# Reshaping a minibinder for the ribonuclease VapC

The surface this binder covers on VapC, a ribonuclease from Bacteroidales, is mostly helical. It has a patch rich in aromatic side chains, a stretch of small and aliphatic ones, and several glutamates and arginines. The 64-residue minibinder lays two helices and their connecting loop across it. All structures and binding outcomes here are computed predictions, and none comes from an experiment.

Target sequence: MKGFILDTDTWIEYFRHRGGVETHIAATPANQIFASEVSIAELTYGTLHSKAVERHLQEPKEIEETFTILPLGDWTRDYAEIRQSLASQGLIVGDFDIMIAVTARHHGLTVVTQNTKHFEKISGIQCVDWI

Starting binder: MELTKEEAKKVLKFLRTAEEMYIEAIEKLMKYKQTSPKILDRQKRLARRIARLKKEIEKAEKEQ

Modelled complex:
Amino acid sequence: MKGFILDTDTWIEYFRHRGGVETHIAATPANQIFASEVSIAELTYGTLHSKAVERHLQEPKEIEETFTILPLGDWTRDYAEIRQSLASQGLIVGDFDIMIAVTARHHGLTVVTQNTKHFEKISGIQCVDWI
Amino acid sequence: MELTKEEAKKVLKFLRTAEEMYIEAIEKLMKYKQTSPKILDRQKRLARRIARLKKEIEKAEKEQ
Repeated sequence: MKGFILDTDTWIEYFRHRGGVETHIAATPANQIFASEVSIAELTYGTLHSKAVERHLQEPKEIEETFTILPLGDWTRDYAEIRQSLASQGLIVGDFDIMIAVTARHHGLTVVTQNTKHFEKISGIQCVDWI
Repeated sequence: MELTKEEAKKVLKFLRTAEEMYIEAIEKLMKYKQTSPKILDRQKRLARRIARLKKEIEKAEKEQ
């Protein structure tokens, strides 16, 4: 499988029409754009705490209807190993971002993130910044 | 799956936080008629898998 999996913050920037994310998604075949199901959950959670809930409820729905959502699979050992490796390097990465990295590595996807410095420290991860 | 004691502690901390977040989200989503049934179903399935995994790891930790 080839393509890009966006981290949650990059999905947020897409819906805010900020940076180059909108341009890159438009230039990329939709079947090569992926979301983790944890990003869907995070976006849904964030929408419910926003000032414009009804308007923003369409954002996770657009992802589900337009792109491919990947499930977590068996993630706990990879998560624990990655978190320990990052901690040993003095790096703190959010739990949900580590989950996205696990999914990307399993499927051979490139992570789209503004935090390339941290993702590139994870063995087997390729990442780019679309902002 | 075999986790070290320290690995299990970290995974459980994450799972507890995630479970609380997703349960709250589900409760709020049910209040909005515009909520996509597919999104709600996905949230419910993910919350159930997280809760099940949390219980499995807690049980294995106690039996050590």

Each round changes the parent, meaning the best design so far, and is compared with it.

## Contacts along both helices

Round 1 combines Glu7→Leu, Lys38→Glu and Gln43→Ala, and is predicted to impair binding severely. In the parent, these residues rest against the target's Ala80, Glu64 and Ala41, respectively. The variant cannot be placed reliably, so its contacts are unknown. A glutamate facing the target's Glu64 may be repelled, but the three effects cannot be separated.

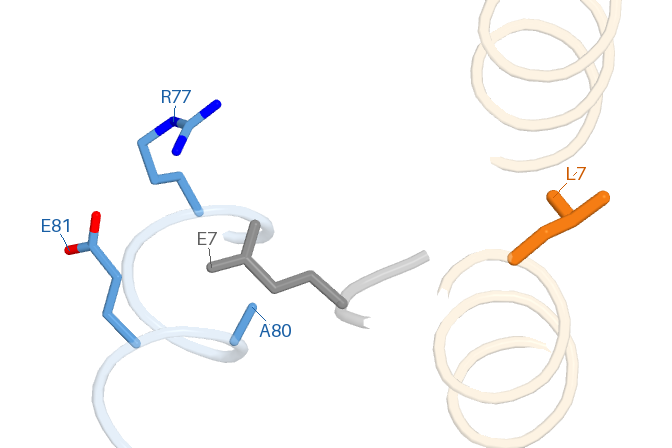
Glu7→Leu near the target's Arg77, Ala80 and Glu81, overlaid on the parent's pose, with the old side chain gray, the new one orange and target residues blue. Throughout, dashed lines are the polar contacts of just the one model drawn; the text goes by what most predictions agree on, which may be fewer bonds.

In round 2, Leu53→Ile leaves predicted binding about the same. This second-helix leucine packs against the target's Trp75 and Thr76, while isoleucine only grazes them, suggesting that a close fit here matters little.

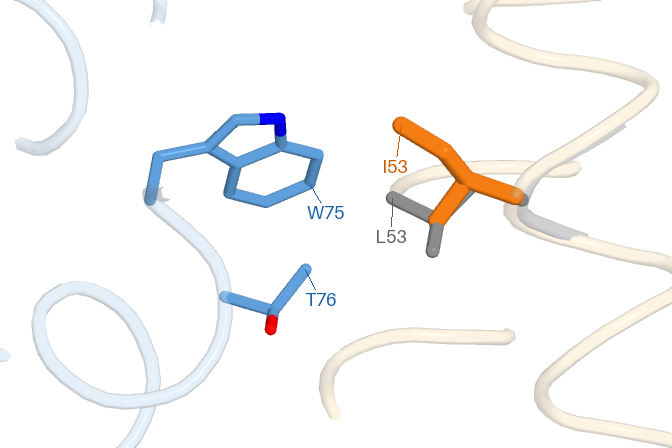
Leu53→Ile beside the target's Trp75 and Thr76.

Leu29→Met, in round 3, also has little effect on predicted binding. Methionine, in the first helix, keeps leucine's contact with the target's Thr44 but loses the one with Leu48. Either hydrophobic side chain seems adequate.

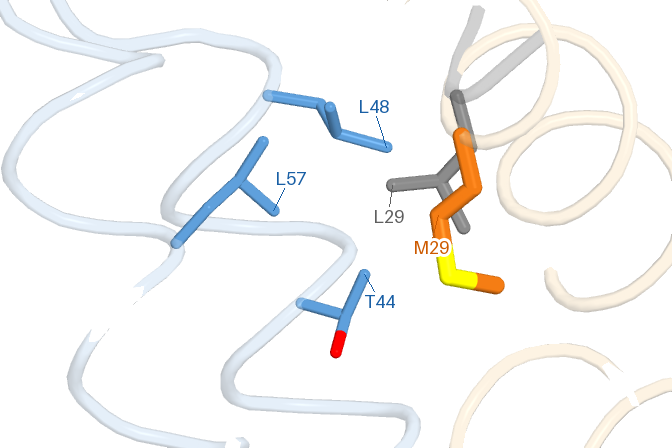
Leu29→Met with the target's Thr44, Leu48 and Leu57.

Round 4 tries Lys10→Arg, with no appreciable change in predicted binding. Lysine lies against the target's Arg83. Arginine reaches Tyr79 as well, but holds a positive charge close to Arg83, which may offset the extra packing. The starting design remains the parent.

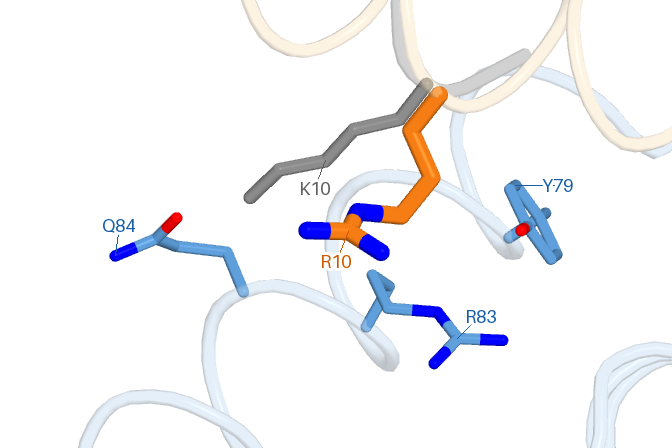
Lys10→Arg near the target's Tyr79, Arg83 and Gln84.

## The aromatic patch and the acidic residues beside it

Round 5 brings together Leu3→Glu, Phe14→Val and Arg49→Met, and is predicted to impair binding greatly. In the parent, Leu3 brushes the target's Thr76 and Arg77, and Arg49 forms a salt bridge with its Glu37. Phe14, in the first helix, sits among the target's Trp75, Tyr79, Asp95, Phe96 and Met99. No dependable pose emerges, and no single change can be blamed.

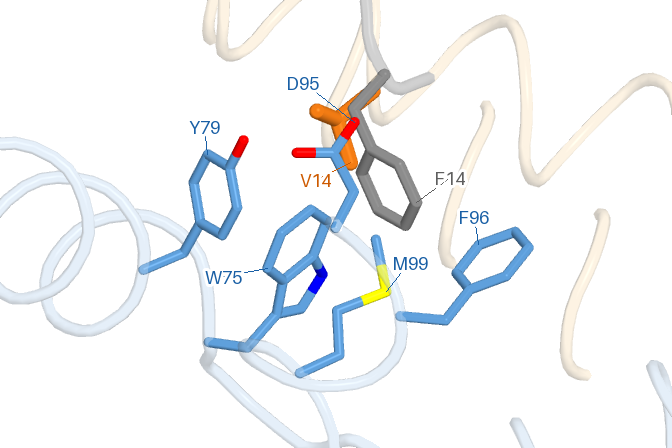
Phe14→Val among the target's Trp75, Tyr79, Asp95, Phe96 and Met99.

Leu15→Met, Tyr22→Arg and Lys38→Ser make up round 6, which is predicted to impair binding sharply. The parent's Leu15 touches the target's Trp75, Tyr22 covers Ala41 and Phe96, and Lys38 meets Glu64. Putting a charge on a nonpolar surface and removing one beside a glutamate could both be costly, though the variant's placement is too uncertain to tell.

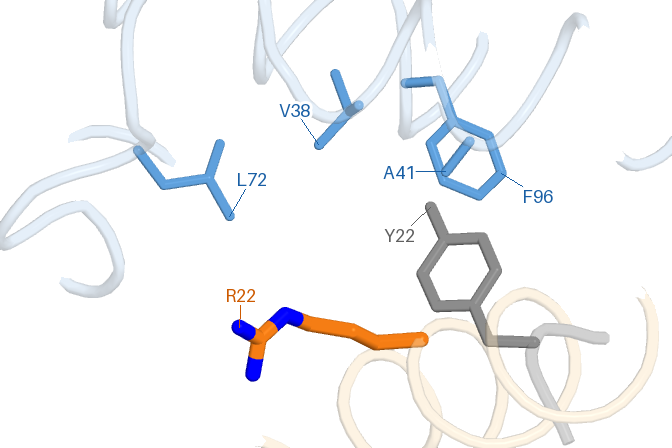
Tyr22→Arg, overlaid on the parent's pose, near the target's Val38, Ala41, Leu72 and Phe96.

Round 7, with Glu2→Tyr, Glu24→Asn and Arg49→Leu, is likewise predicted to impair binding by a wide margin. The parent's Glu2 makes a backbone hydrogen bond to the target's Arg77, Glu24 hydrogen-bonds to Tyr45, and Arg49 pairs with Glu37. Without a trustworthy model of the new complex, the cause stays open.

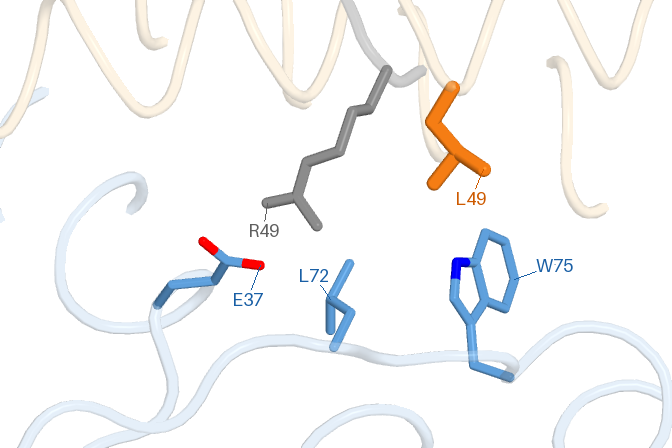
Arg49→Leu, overlaid on the parent's pose, near the target's Glu37, Leu72 and Trp75.

In round 8, Leu3→Met, Phe14→Tyr and Arg42→Ala are together predicted to impair binding. The parent's Arg42, in the second helix, forms salt bridges with the target's Glu37 and Glu64 and packs against Ile69. Alanine cannot form such bridges, and tyrosine brings a hydroxyl to a largely nonpolar patch. Either might hurt, but the pose is again unresolved.

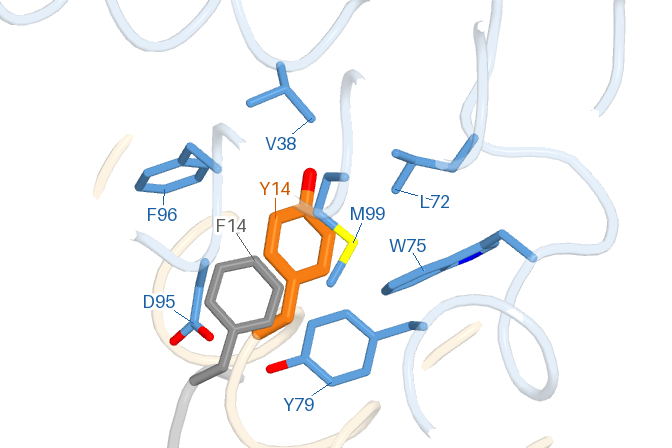
Phe14→Tyr with the target's Trp75, Tyr79, Asp95, Phe96 and Met99.

Round 9 pairs Met1→Tyr with Arg49→Phe, and the pair is predicted to impair binding. Rings replace a terminal methionine lying on the target's Thr76 and Arg77 and the arginine facing its Glu37. They may be hard to accommodate, although there is no reliable pose to check.

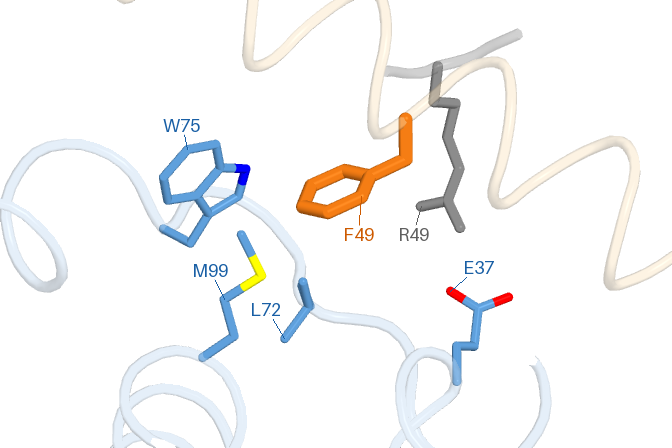
Arg49→Phe near the target's Glu37, Leu72, Trp75 and Met99.

Phe14→Met, in round 10, leaves predicted binding essentially level. Methionine keeps the target's Trp75, Asp95 and Met99 but gives up Tyr79 and Phe96. Meanwhile the binder's Leu3 and Val11 settle against Thr76 and its Ala18 against Phe96, while Met21 leaves the target's Glu42. The ring appears dispensable, perhaps because neighbors compensate.

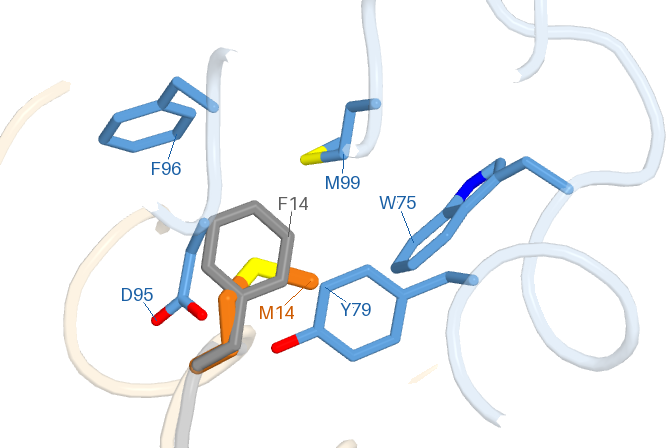
Phe14→Met among the target's Trp75, Tyr79, Asp95, Phe96 and Met99.

## Polar contacts at the edges

Round 11 makes Lys38→Arg, and predicted binding hardly moves. Arginine keeps lysine's packing against the target's Glu64 and adds a salt bridge. Exposed ion pairs compete with water, which may be why this one earns nothing.

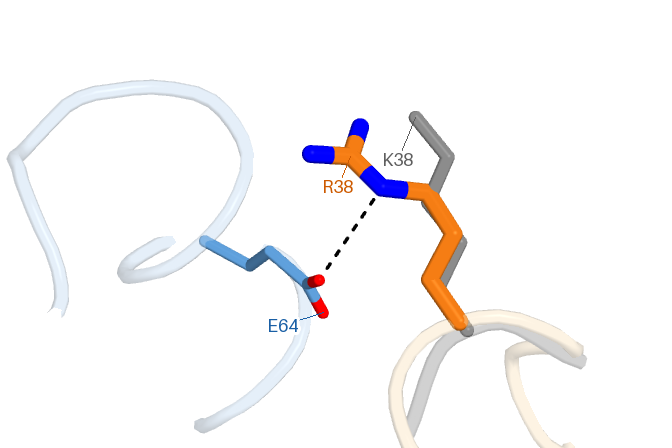
Lys38→Arg beside the target's Glu64.

Glu2→Ser, in round 12, is about neutral for predicted binding. The backbone hydrogen bond from this terminal loop to the target's Arg77 fades to a faint contact, so it seems to contribute little. The parent is still the starting design.

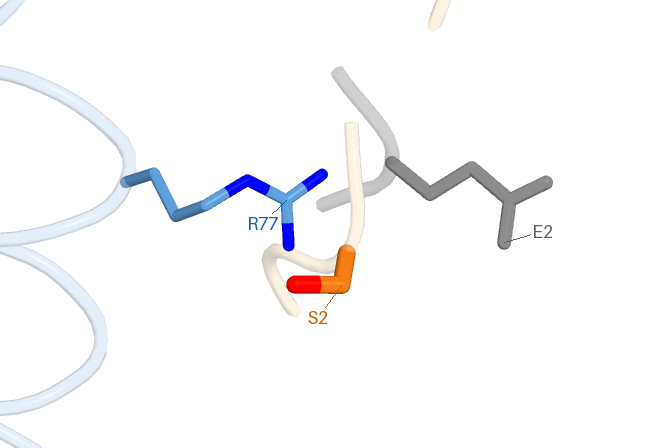
Glu2→Ser beside the target's Arg77.

## Around Trp75 and Glu37 of the target

Round 13 tests Phe14→Val alone, and it is predicted to improve binding. Of the ring's partners, valine keeps only the target's Tyr79 and Asp95. As with methionine, the binder's Leu3 and Val11 gain Thr76, Ala18 gains Phe96, and Met21 loses Glu42. A compact side chain may let the helix seat better, though those shared contacts do not explain valine's advantage over methionine. The loss in round 5 therefore probably arose from the accompanying changes or their combination. This variant becomes the parent.

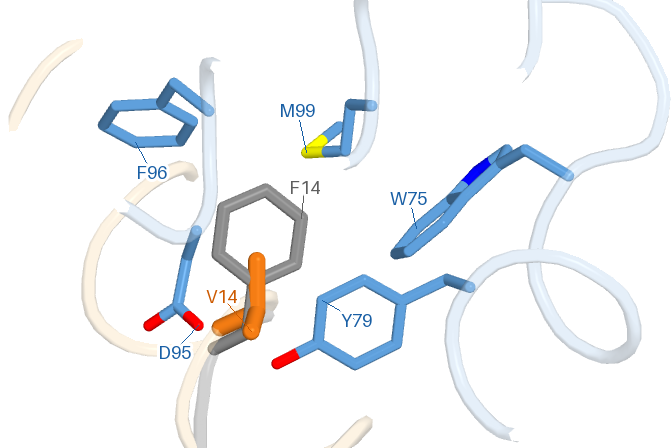
Phe14→Val with the target's Trp75, Tyr79, Asp95, Phe96 and Met99.

Arg49→Ala follows in round 14 and is predicted to improve binding further. The salt bridge to the target's Glu37 disappears, and alanine makes no lasting contact. Elsewhere, the binder's Glu24 and Thr35 gain hydrogen bonds to the target's Tyr45 and Glu54, and Leu29 reaches Leu57. The binder's Gln34, Ser36 and Ile39 lose contacts with Glu54, Lys61 and Glu64, respectively.

Removing bulk may allow a better overall fit. That would agree with the poor predictions for methionine, leucine and phenylalanine here, though none was tried alone. Ala49 is carried forward.

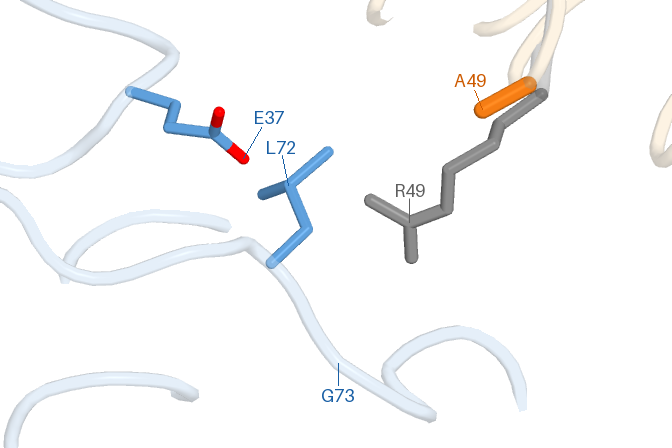
Arg49→Ala near the target's Glu37, Leu72 and Gly73.

## The surface around the target's Tyr45

Round 15 introduces Tyr22→Phe, Glu24→Lys and Lys28→Val, a first-helix trio that is predicted to improve binding. Phe22 keeps the contact with the target's Ala41. Lys24 still lies along Tyr45 but lacks glutamate's hydrogen bonds to Tyr45 and His49. Val28 gives up lysine's hydrogen bond to His49, retains Leu48 and adds Leu57.

Nearby, the binder's Ala25 gains the target's Thr44, while Leu29 and Tyr32 lose some leucine contacts. Nonpolar packing plausibly suits this surface better than exposed hydrogen bonds, but the credit belongs to the set. All three changes enter the parent.

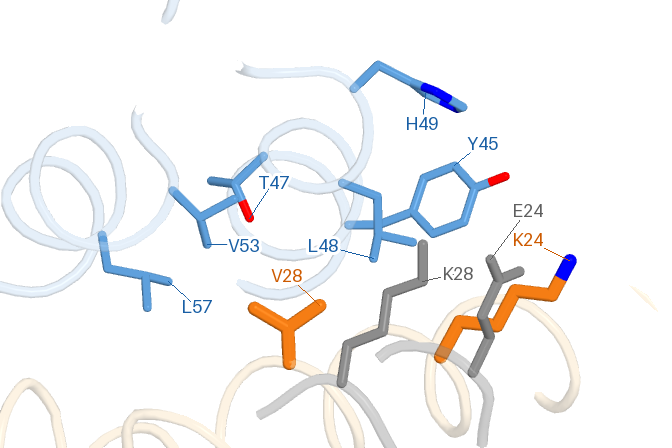
Lys28→Val and Glu24→Lys near the target's Tyr45, Leu48, His49 and Leu57.

With Met21→Gln and Ile39→Val, round 16 is predicted to improve binding again. Gln21 keeps the target's Tyr45 and Phe96 but drops Ala41 and Glu42. Val39, in the second helix, keeps Pro60 and Glu64 but drops Ile40. The binder's Phe22 now reaches Phe96 and Lys24 reaches Leu48, while Val14 loses a contact with Trp75 gained in the previous round. The contacts offer no clear explanation, and both changes are kept.

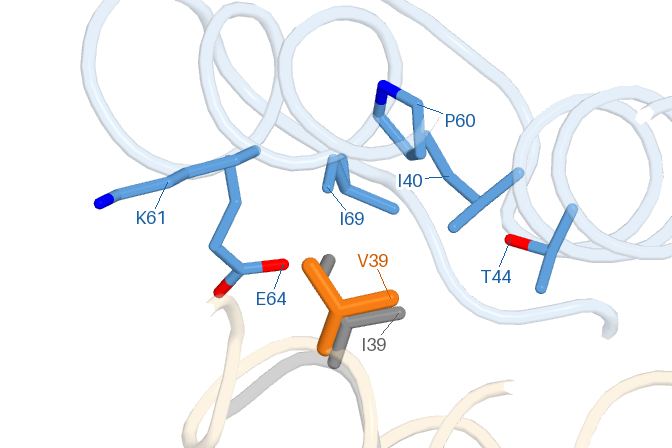
Ile39→Val near the target's Ile40, Pro60 and Glu64.

## Beside the target's Arg83

In round 17, Lys10→Ile leaves predicted binding roughly unchanged. Isoleucine removes a positive charge near the target's Arg83 and packs against Tyr79, Ala80, Arg83 and Gln84, while the binder's Glu7 gains a salt bridge to Arg77. These attractive contacts bring no evident gain, and Lys10 stays.

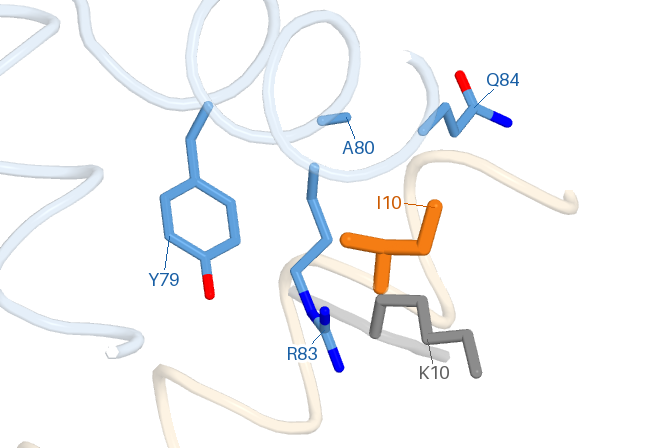
Lys10→Ile with the target's Tyr79, Ala80, Arg83 and Gln84.

## What this surface asks of a binder

The best design comes from round 16 and carries Phe14→Val, Met21→Gln, Tyr22→Phe, Glu24→Lys, Lys28→Val, Ile39→Val and Arg49→Ala. Its interface is modelled with confidence, and it is predicted to improve binding greatly over the start.

Final binder: MELTKEEAKKVLKVLRTAEEQFIKAIEVLMKYKQTSPKVLDRQKRLARAIARLKKEIEKAEKEQ

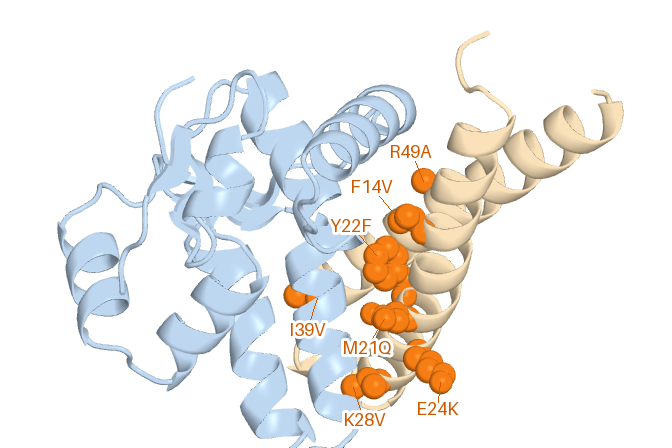
The final complex, with the target pale blue, the binder pale orange and side chains that differ from the start as orange spheres.

The predictions favor a mostly nonpolar face on the first helix. The binder's Val11, Val14, Leu15 and Ala18 cover the target's Trp75, Tyr79 and Phe96, and the ring of Phe22 meets Val38, Ala41 and Phe96. Further along, Gln21 and Lys24 lie against the target's Tyr45, while Ala25, Val28, Leu29 and Tyr32 cover the stretch from Thr44 to Leu57.

Polar contacts complete the modelled interface: the binder's Thr35 hydrogen-bonds to the target's Glu54 and Lys61, and Lys38 and Arg42 face Glu64, with Val39 packed alongside. Keeping positive charges at 38 and 42 and a ring at 22 looks prudent, although they were removed only in combination with other changes. Binder positions 2, 10, 29 and 53 tolerate the substitutions tried there singly.

The clearest predicted preferences are for small side chains, valine at binder position 14 and alanine at 49, since each helps when changed alone. The predictions argue against bulk at 49, and against choosing a side chain merely because it adds a salt bridge or touches more of the target.